One nanobody against an RNA-binding protein, replacement by replacement

The target is an RNA-binding protein from Leptotrichiaceae, and the sequence used may be a single domain of it.

Target sequence: MSKYLKTVSFWIDELIQDKDKYEIKEETQGKNLNIYVDVQKSCMGKIIGRNGNIITAIRNQINTISKKDKMNVKIIVKDI

Starting nanobody: EVQLVESGGGLVQAGGSLRLSCVASGIDFYRTYPAWYRQPPGNERDWVATIYDSDTDYADSVKGRFTVSRDNAKNTLYLQMNSLEPEDTATYYCWDAFEDIWGQGTLVTVSS

Predicted structure:
């Protein structure tokens, strides 16, 4: 489990508080790491935020870390 | 490759109407979390409207004047803008929260 996956998982755990309503996985290829966040439709607003502010904050935190590590980290969201 | 392309911007007199379009490729827009943002000249990008599933939400400054909608068959997001005011002058952007992808923007200028 990468530090990026741990960080994203911490955010999603605090926002949803029901592990049955989301799944998170990572895929790595070289310097590219994708984090897939699959969330039940009813919880999507909690992850995104009214004006996108919550998902943007998560992405900004990850980007700060990934730039220091010279990694390309992408967070992709979808409903389940 | 996911791509968003806005169109429909232009010059309009105050009180007029415009409809913006955002055509998506590489994703199924009906399964995404799309939004409209706008950036007034020399200012920050501001949220305008969001549609997810059948739910819509709007910034207070545009409520009752703007309507967000989509056509799943055309993979297109729309923003109907009525009763336009000079302060609505901005570059309007389509955004998808799932992929974090922005369009190139379309300029709307509202003259007094």
């Amino acid at each position: 489990m990468s530090k990026y996956l741990k960080t994203v998982s911490f955010w999603i755990d605090e926002l949803i508080q029901d592990k049955d309503k989301y799944e998170i996985k990572e895929e790595t290829q070289g310097k590219n790491l994708n984090i897939y966040v699959d969330v039940q439709k009813s919880c999507m607003g909690k992850i995104i935020g009214r004006n996108g502010n919550i998902i943007t904050a998560i992405r900004n935190q990850i980007n700060t870390i990934s730039k220091k590590d010279k990694m390309n980290v992408k967070i992709i969201v979808k409903d389940i | 490759e996911v791509q968003l392309v806005e169109s429909g911007g232009g010059l309009v007199q105050a009180g007029g109407s415009l409809r913006l379009s955002c055509v998506a490729s590489g994703i199924d827009f009906y399964r995404t979390y799309p939004a409209w943002y706008r950036q007034p000249p020399g200012n920050e990008r501001d949220w305008v409207a969001t549609i997810y599933d059948s739910d819509t939400d709007y910034a207070d400054s545009v409520k009752g004047r703007f309507t967000v909608s989509r056509d799943n068959a055309k993979n297109t997001l729309y923003l109907q803008m009525n009763s336009l005011e000079p302060e609505d002058t901005a570059t309007y952007y389509c955004w998808d929260a799932f992929e974090d992808i922005w369009g190139q923007g379309t300029l709307v200028t509202v003259s007094s």

Nothing here was tested in the laboratory: the structures and the effects on binding alike are a model's predictions. Residues are numbered sequentially along each chain as shown.

The first candidate carried two replacements in the nanobody, aspartate 57 to glutamine in CDR2 and alanine 97 to leucine in CDR3. It was expected to be a much weaker binder than the starting design, which was the first incumbent and stayed so. In the incumbent, the binder's Asp57 formed a salt bridge with the target's Arg50, while Ala97 sat against Ile48 and made a hydrogen bond through its own backbone to Arg59. The model could not settle on a reliable placement for the candidate, so its new contacts cannot be read. Glutamine has no charge to offer Arg50, and leucine is bulkier than alanine; either change could have hurt, and this pair cannot say which did.

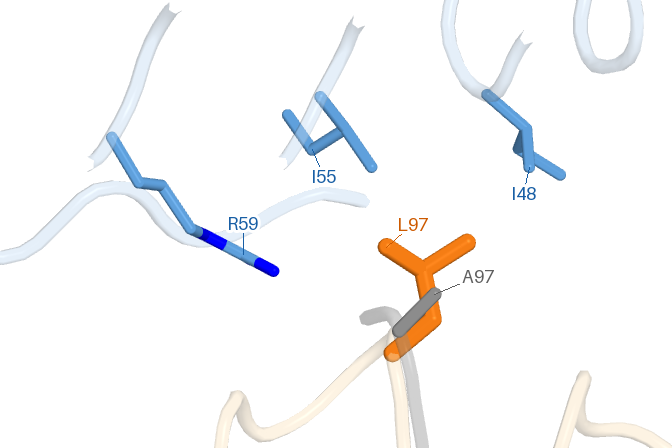
Alanine 97 to leucine, with the old side chain in gray, the new one in orange and the target's Ile48, Ile55 and Arg59 in blue. These views use one predicted model apiece and draw its polar contacts as dashes; the description keeps to bonds found in a majority of the models.

The next candidate had a single replacement, tyrosine 33 to leucine in CDR1. Predicted binding was far weaker, and the incumbent was kept. Tyr33 had rested against Met44 and Ile48, two greasy residues on the target's helices. Leucine is greasy too, but it is smaller and has no aromatic ring, which may be why it was a poor substitute. The candidate's position on the target was too uncertain to show what leucine touched.

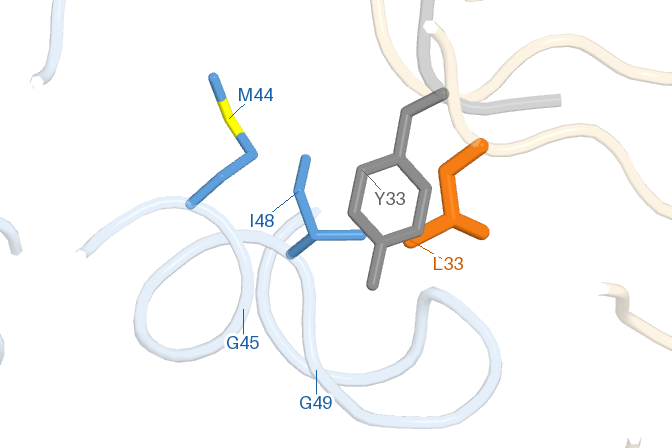
Tyrosine 33 to leucine, drawn with the target's Met44, Gly45, Ile48 and Gly49.

Alanine 97 to leucine then came back on its own, with Asp57 left intact. It was again predicted to be strongly deleterious, and the incumbent stood. This candidate shows that the leucine is enough by itself to cause a large predicted loss, though it leaves the effect of glutamine 57 unknown. Ala97 is a small residue touching Ile48, and a likely reason for the loss is that the site has little room for a larger side chain. Once more, no dependable arrangement emerged from which to read the leucine's contacts.

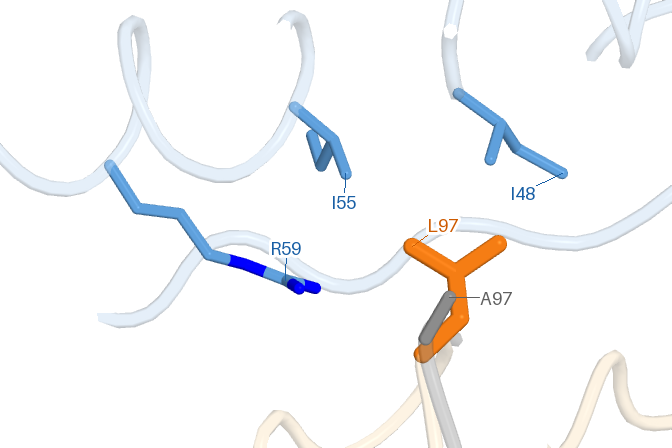
Alanine 97 to leucine as a single replacement, with the target's Ile48, Ile55 and Arg59.

In CDR2, aspartate 53 to threonine was tried next. The candidate underperformed badly in silico, and the incumbent remained in place. Asp53 had formed a salt bridge with the target's Lys41. Threonine is polar but uncharged, so it cannot replace that attraction, and this probably contributed to the loss. The modelled complex was not firm enough to show where threonine ended up.

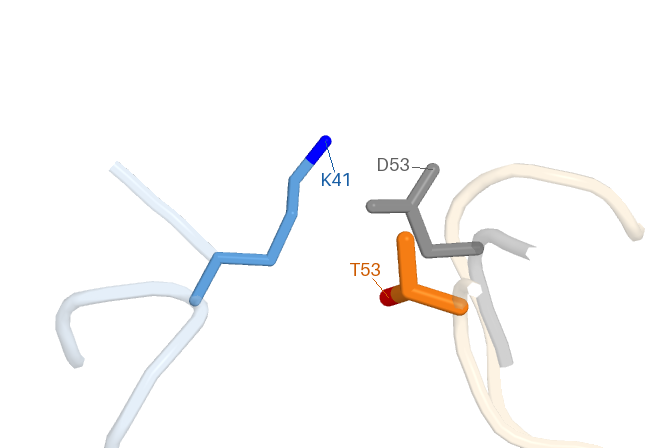
Aspartate 53 to threonine, beside the target's Lys41.

Arginine 31 to lysine, in CDR1, was a gentler replacement, since both residues are positively charged. This candidate outperformed the incumbent in silico and took its place, so lysine 31 was carried forward. Arg31 had formed a salt bridge with the target's Asp79, whereas Lys31 only grazed that residue. The listed contacts therefore got poorer while the prediction improved, and they do not explain the gain. What can be said is that the positive charge near Asp79 was kept.

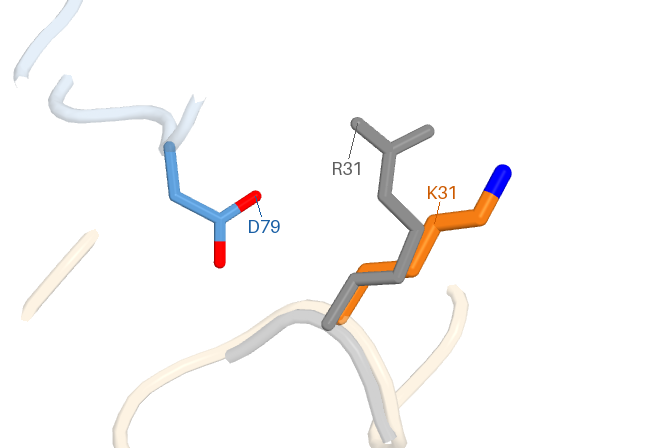
Arginine 31 to lysine, near the target's Asp79.

With lysine 31 in the background, position 97 was changed again, this time from alanine to phenylalanine. The candidate was expected to be a much weaker binder and was set aside. Alanine's contact with Ile48 and its backbone hydrogen bond to Arg59 were the features at stake, but the model gave no trustworthy pose in which to follow them. Phenylalanine is larger still than leucine, and its result fits the same inference: bulk is poorly tolerated here, whether or not it is aromatic.

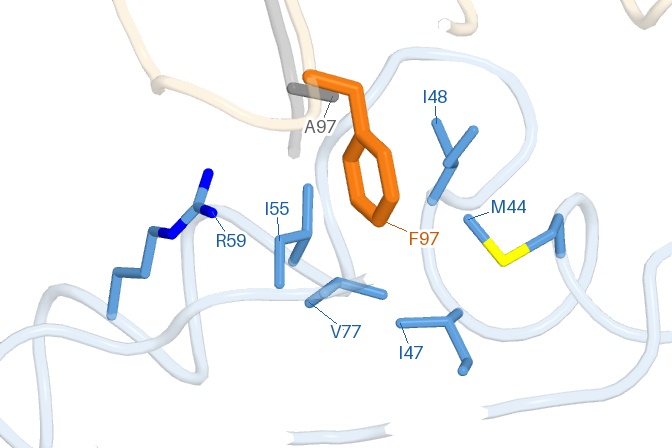
Alanine 97 to phenylalanine, with the target's Met44, Ile47, Ile48, Ile55, Arg59 and Val77.

Two CDR1 replacements were then combined, phenylalanine 29 to leucine and tyrosine 33 to tryptophan. Together they were predicted to be strongly deleterious, and neither was kept. Trp33 looked comfortable, holding Tyr33's contacts with Met44 and Ile48 and adding one with Gly45. Position 29 had no lasting contact with the target before or after. Elsewhere, the binder's Tyr52 lost its contact with Met44. That may be part of the cost, but the pair alone does not show which replacement was responsible.

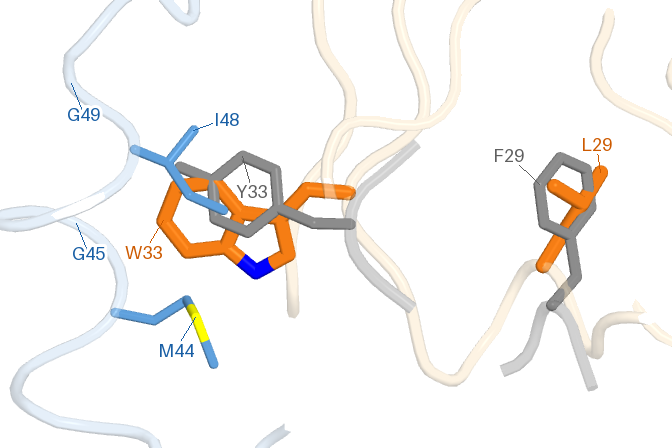
Phenylalanine 29 to leucine and tyrosine 33 to tryptophan, with the target's Met44, Gly45, Ile48 and Gly49.

Tyrosine 33 to tryptophan was next tested alone. It was predicted to be neutral, so the incumbent, still with Tyr33, was retained. Tryptophan again touched Met44, Gly45 and Ile48. One large aromatic side chain had taken over from another, which may be why little changed. The comparison also points back to leucine 29 as the likely source of the previous candidate's loss, at least when paired with tryptophan 33. Since residue 29 does not steadily touch the target, the contacts do not show how.

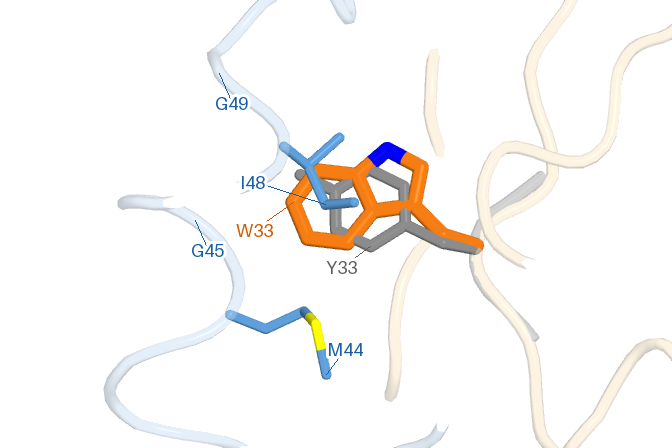
Tyrosine 33 to tryptophan alone, with the target's Met44, Gly45, Ile48 and Gly49.

Attention moved to CDR2 with tyrosine 52 to leucine. Predicted binding was much weaker, and the incumbent survived. Tyr52 had been doing two jobs, resting against Met44 and hydrogen bonding to Asp79. Leucine kept no steady contact with the target, and the neighboring Tyr33 lost its own hold on Met44. Leucine has neither the aromatic ring nor the hydroxyl group of tyrosine, so the loss of both contacts is a reasonable explanation.

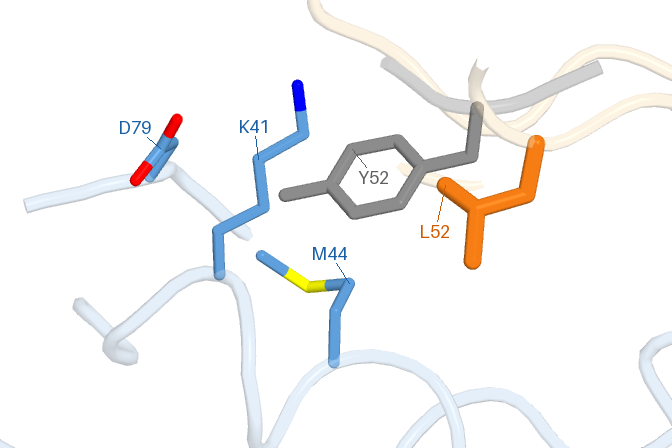
Tyrosine 52 to leucine, with the target's Lys41, Met44 and Asp79.

In CDR3, phenylalanine 98 to tyrosine added just a hydroxyl group. Even so, the candidate was expected to be a far weaker binder, and it was not adopted. Tyr98 kept the contacts Phe98 had made with Met44, Val77 and Lys78, along with its backbone hydrogen bonds to Arg59 and Val77. The visible change was at the binder's Tyr52, whose side chain gave up its hydrogen bond to Asp79 for one to the backbone of Lys41. The extra polar group may be unwelcome in a largely greasy setting, but the contacts account for only part of so large a drop.

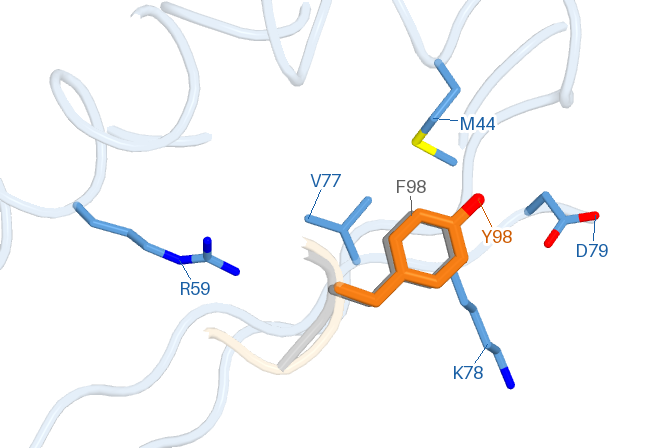
Phenylalanine 98 to tyrosine, with the target's Met44, Arg59, Val77, Lys78 and Asp79.

The following candidate paired proline 34 to valine, in CDR1, with serine 54 to aspartate, in CDR2. It was predicted to be beneficial and became the new incumbent, so both replacements were carried forward along with lysine 31. Neither position had a steady contact with the target, before or after, so the contacts do not explain the improvement. Aspartate does add a negative charge to a binder facing a lysine-rich target, which could help at a distance, but that is only a possibility. The two were not tested apart, so the credit cannot be divided.

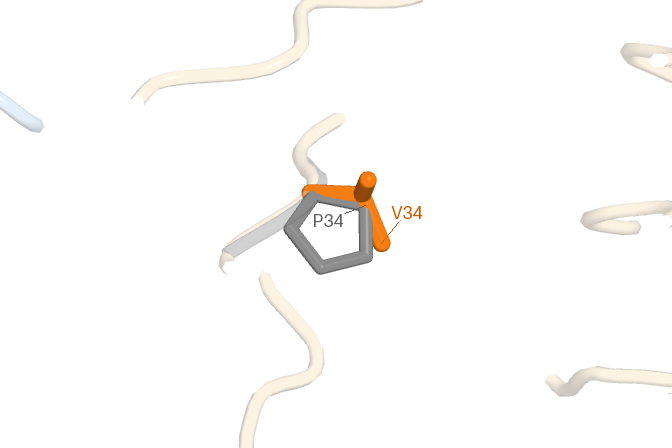
Proline 34 to valine, with no target residue close enough to be drawn.

Another pair followed, aspartate 57 to arginine in CDR2 and aspartate 100 to glutamine in CDR3. This candidate underperformed the incumbent by a wide margin in silico, and both replacements were dropped. Asp57 had paired with the target's Arg50, and Asp100 had rested against Arg59. In the candidate the nanobody settled in a different pose: Arg57 formed a salt bridge with Asp79 but lay close to the like-charged Lys78, and the side chain of Gln100 hydrogen bonded to the backbone of Ser42. Placing a positive charge where Asp57 had faced Arg50 would be expected to cause repulsion, which may have favored the shift. The share due to each replacement is unknown.

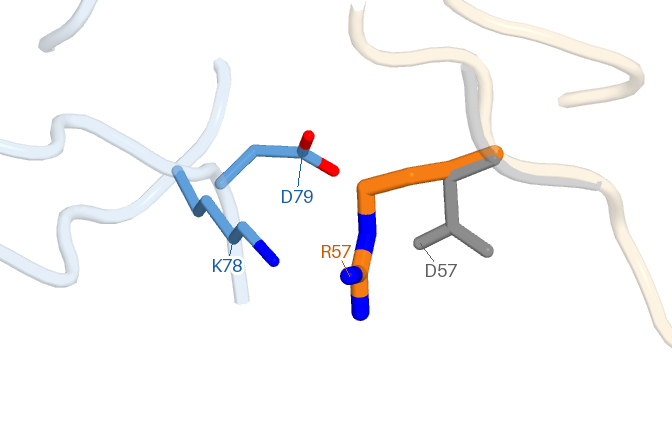
Aspartate 57 to arginine, with the old binder laid onto the new pose and the target's Lys78 and Asp79 shown.

Tyrosine 52 to phenylalanine removed only a hydroxyl group. The candidate was predicted to be deleterious, though not as severely as leucine had been at this position, and the incumbent held. Phe52 still rested against Met44 and gained contact with Lys41, but the hydrogen bond to Asp79 was gone. Losing that bond is the simplest reading of the result. It also suggests that the aromatic ring supplies part of tyrosine's value here and the hydroxyl another part.

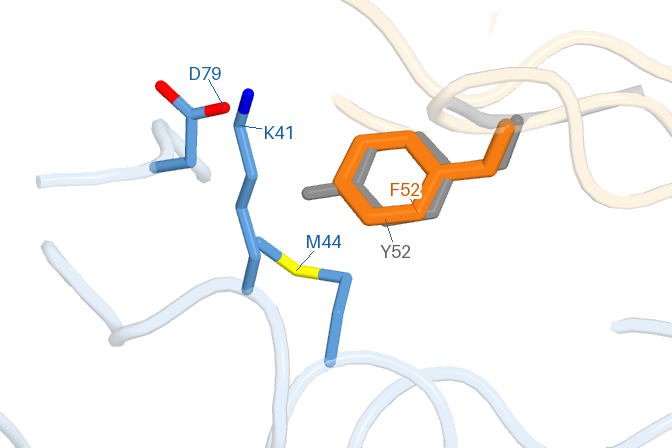
Tyrosine 52 to phenylalanine, with the target's Lys41, Met44 and Asp79.

Aspartate 57 to phenylalanine tested that position by itself. It was expected to be a weaker binder, and Asp57 was retained. Phe57 still lay against the target's Arg50 but could not form the salt bridge. Nearby, the binder's Tyr58 lost its backbone hydrogen bond to Arg50, while the side chain of the binder's Thr50 gained one to that residue's backbone. Phe98 also reached Ile48, and the binder's Lys63 no longer crowded Arg50 with its like charge. These gains did not make up the difference, probably because the opposite charge facing Arg50 had been lost.

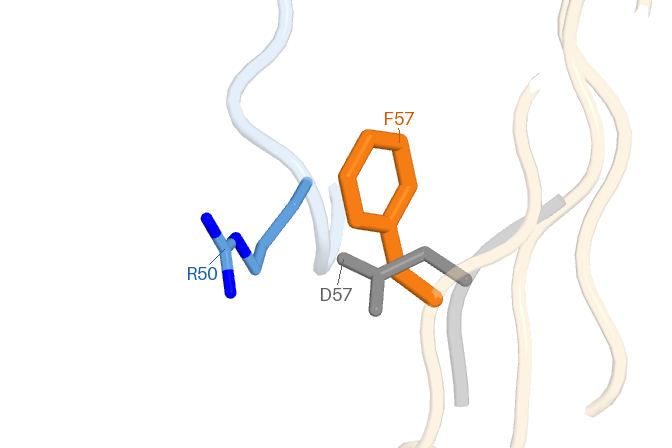
Aspartate 57 to phenylalanine, against the target's Arg50.

Phenylalanine 98 to leucine was the next replacement in CDR3. Predicted binding fell sharply, and the incumbent was unchanged. Leu98 kept both backbone hydrogen bonds, to Arg59 and Val77, and still touched Met44 and Val77. It gained Ile48 but lost Lys78. Tyr52 again lost its hydrogen bond to Asp79, this time touching Lys41, while Tyr33 gained a side-chain hydrogen bond to the backbone of Arg50. Since the backbone bonds survived, the loss more likely reflects the side chain, where leucine offers a smaller surface and no aromatic ring.

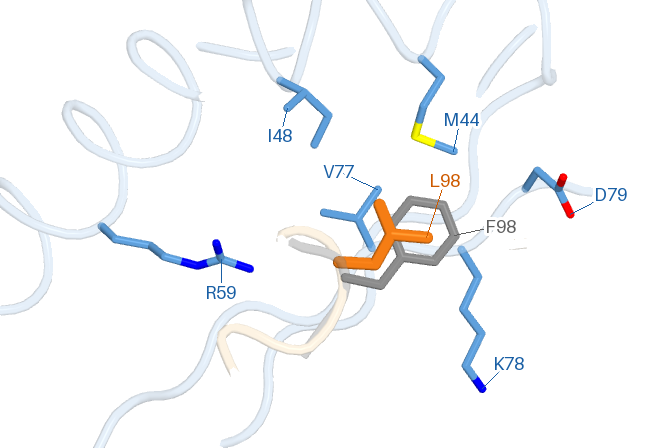
Phenylalanine 98 to leucine, with the target's Met44, Ile48, Arg59, Val77, Lys78 and Asp79.

Tyrosine 33 to tryptophan returned, now in a background that included valine 34 and aspartate 54. This time the candidate outperformed the incumbent in silico, and tryptophan 33 was carried forward. In this incumbent, Tyr33 had rested against Ile48, with its side chain hydrogen bonded to the backbone of Gly49. Tryptophan gave up that bond for broader contact with Met44, Gly45 and Ile48. Its larger aromatic surface plausibly helps, but the same replacement had been neutral earlier, so its predicted value seems to depend on the surrounding sequence.

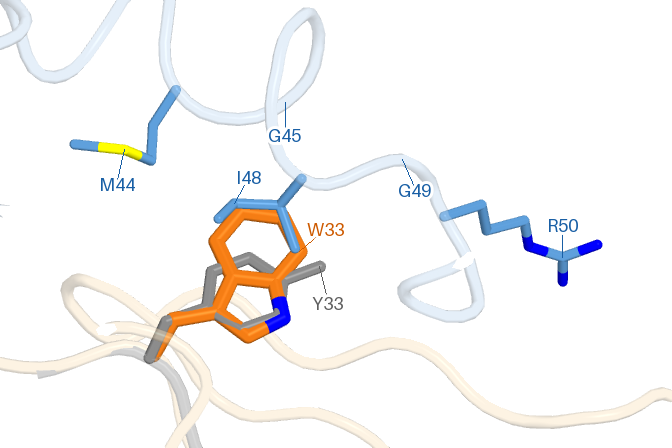
Tyrosine 33 to tryptophan in the newer background, with the target's Met44, Gly45, Ile48, Gly49 and Arg50.

Next came tyrosine 58 to tryptophan, in CDR2, together with phenylalanine 98 to leucine. The pair was predicted to be strongly deleterious, and the incumbent stayed. Trp58 preserved the backbone hydrogen bond to the target's Arg50. Leu98 behaved as it had alone, trading Lys78 for Ile48 while Tyr52 lost its bond to Asp79. A new salt bridge between the binder's Asp100 and Arg59 did not rescue the candidate. Leucine 98 had already been costly by itself, which is consistent with this result, but tryptophan 58 was never isolated.

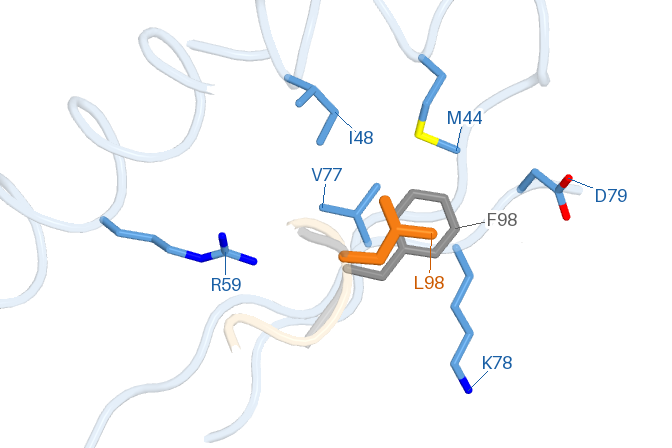
Phenylalanine 98 to leucine, from the candidate that also carried tryptophan 58, with the target's Met44, Ile48, Arg59, Val77, Lys78 and Asp79.

Glutamate 99 to arginine, in CDR3, reversed a charge. Its predicted effect was neutral, and the incumbent kept glutamate. Both side chains made only slight contact with the target's Arg59 and Ile76. With so little contact at stake, even a reversal of charge seems to have mattered little.

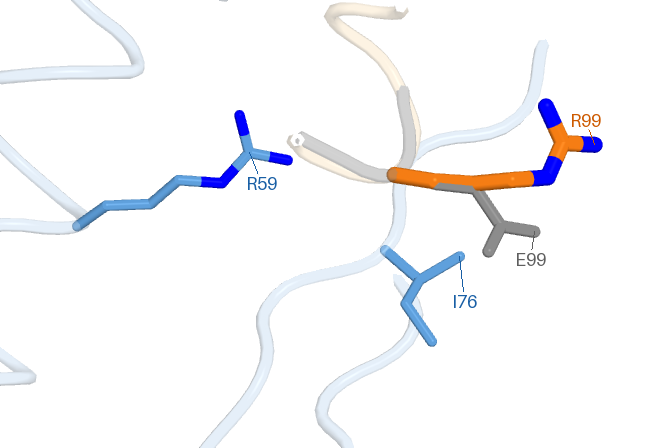
Glutamate 99 to arginine, near the target's Arg59 and Ile76.

That left the incumbent with lysine 31, tryptophan 33, valine 34 and aspartate 54 as the overall best. It is expected to be a much stronger binder than the starting design, and the model is confident in its interface.

Best design: EVQLVESGGGLVQAGGSLRLSCVASGIDFYKTWVAWYRQPPGNERDWVATIYDDDTDYADSVKGRFTVSRDNAKNTLYLQMNSLEPEDTATYYCWDAFEDIWGQGTLVTVSS

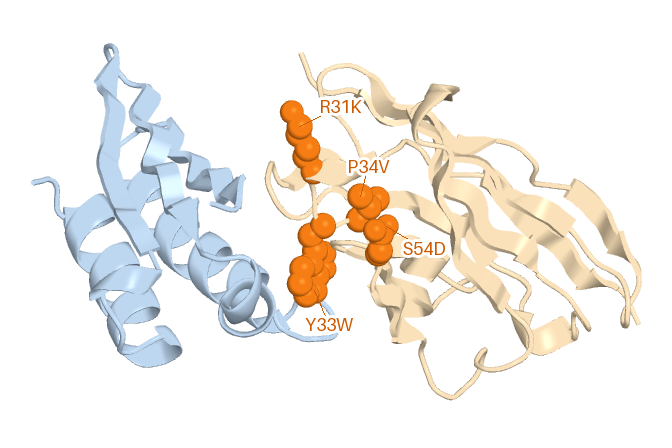
The whole complex, with the target in pale blue, the binder in pale orange and the side chains that differ from the start as orange spheres.

What does this target want from a binder? The predictions favor a broad aromatic residue at position 33, lying over Met44, Gly45 and Ile48. Tryptophan did at least as well as tyrosine, while leucine fared badly. Position 52 favors tyrosine, which combines a ring against Met44 with a hydrogen bond to Asp79. Position 98 favors phenylalanine against Met44, Val77 and Lys78; both a smaller greasy side chain and an added hydroxyl were costly. Position 97 favors a small residue, as both larger ones tried there were predicted to do great harm.

Charge matters around this greasy center. The predictions favor a negative side chain at position 53 for Lys41 and at position 57 for Arg50. Phenylalanine 57 was clearly worse, while glutamine and arginine there were tried only alongside other replacements. Lysine is favored over arginine at position 31, for reasons the contacts do not reveal. Valine 34 and aspartate 54 are favored as a pair, and residue 29 deserves caution although it does not steadily touch the target. What to avoid, then, is bulk at 97, loss of the aromatic ring at 33, 52 or 98, and loss of negative charge at 53 or 57.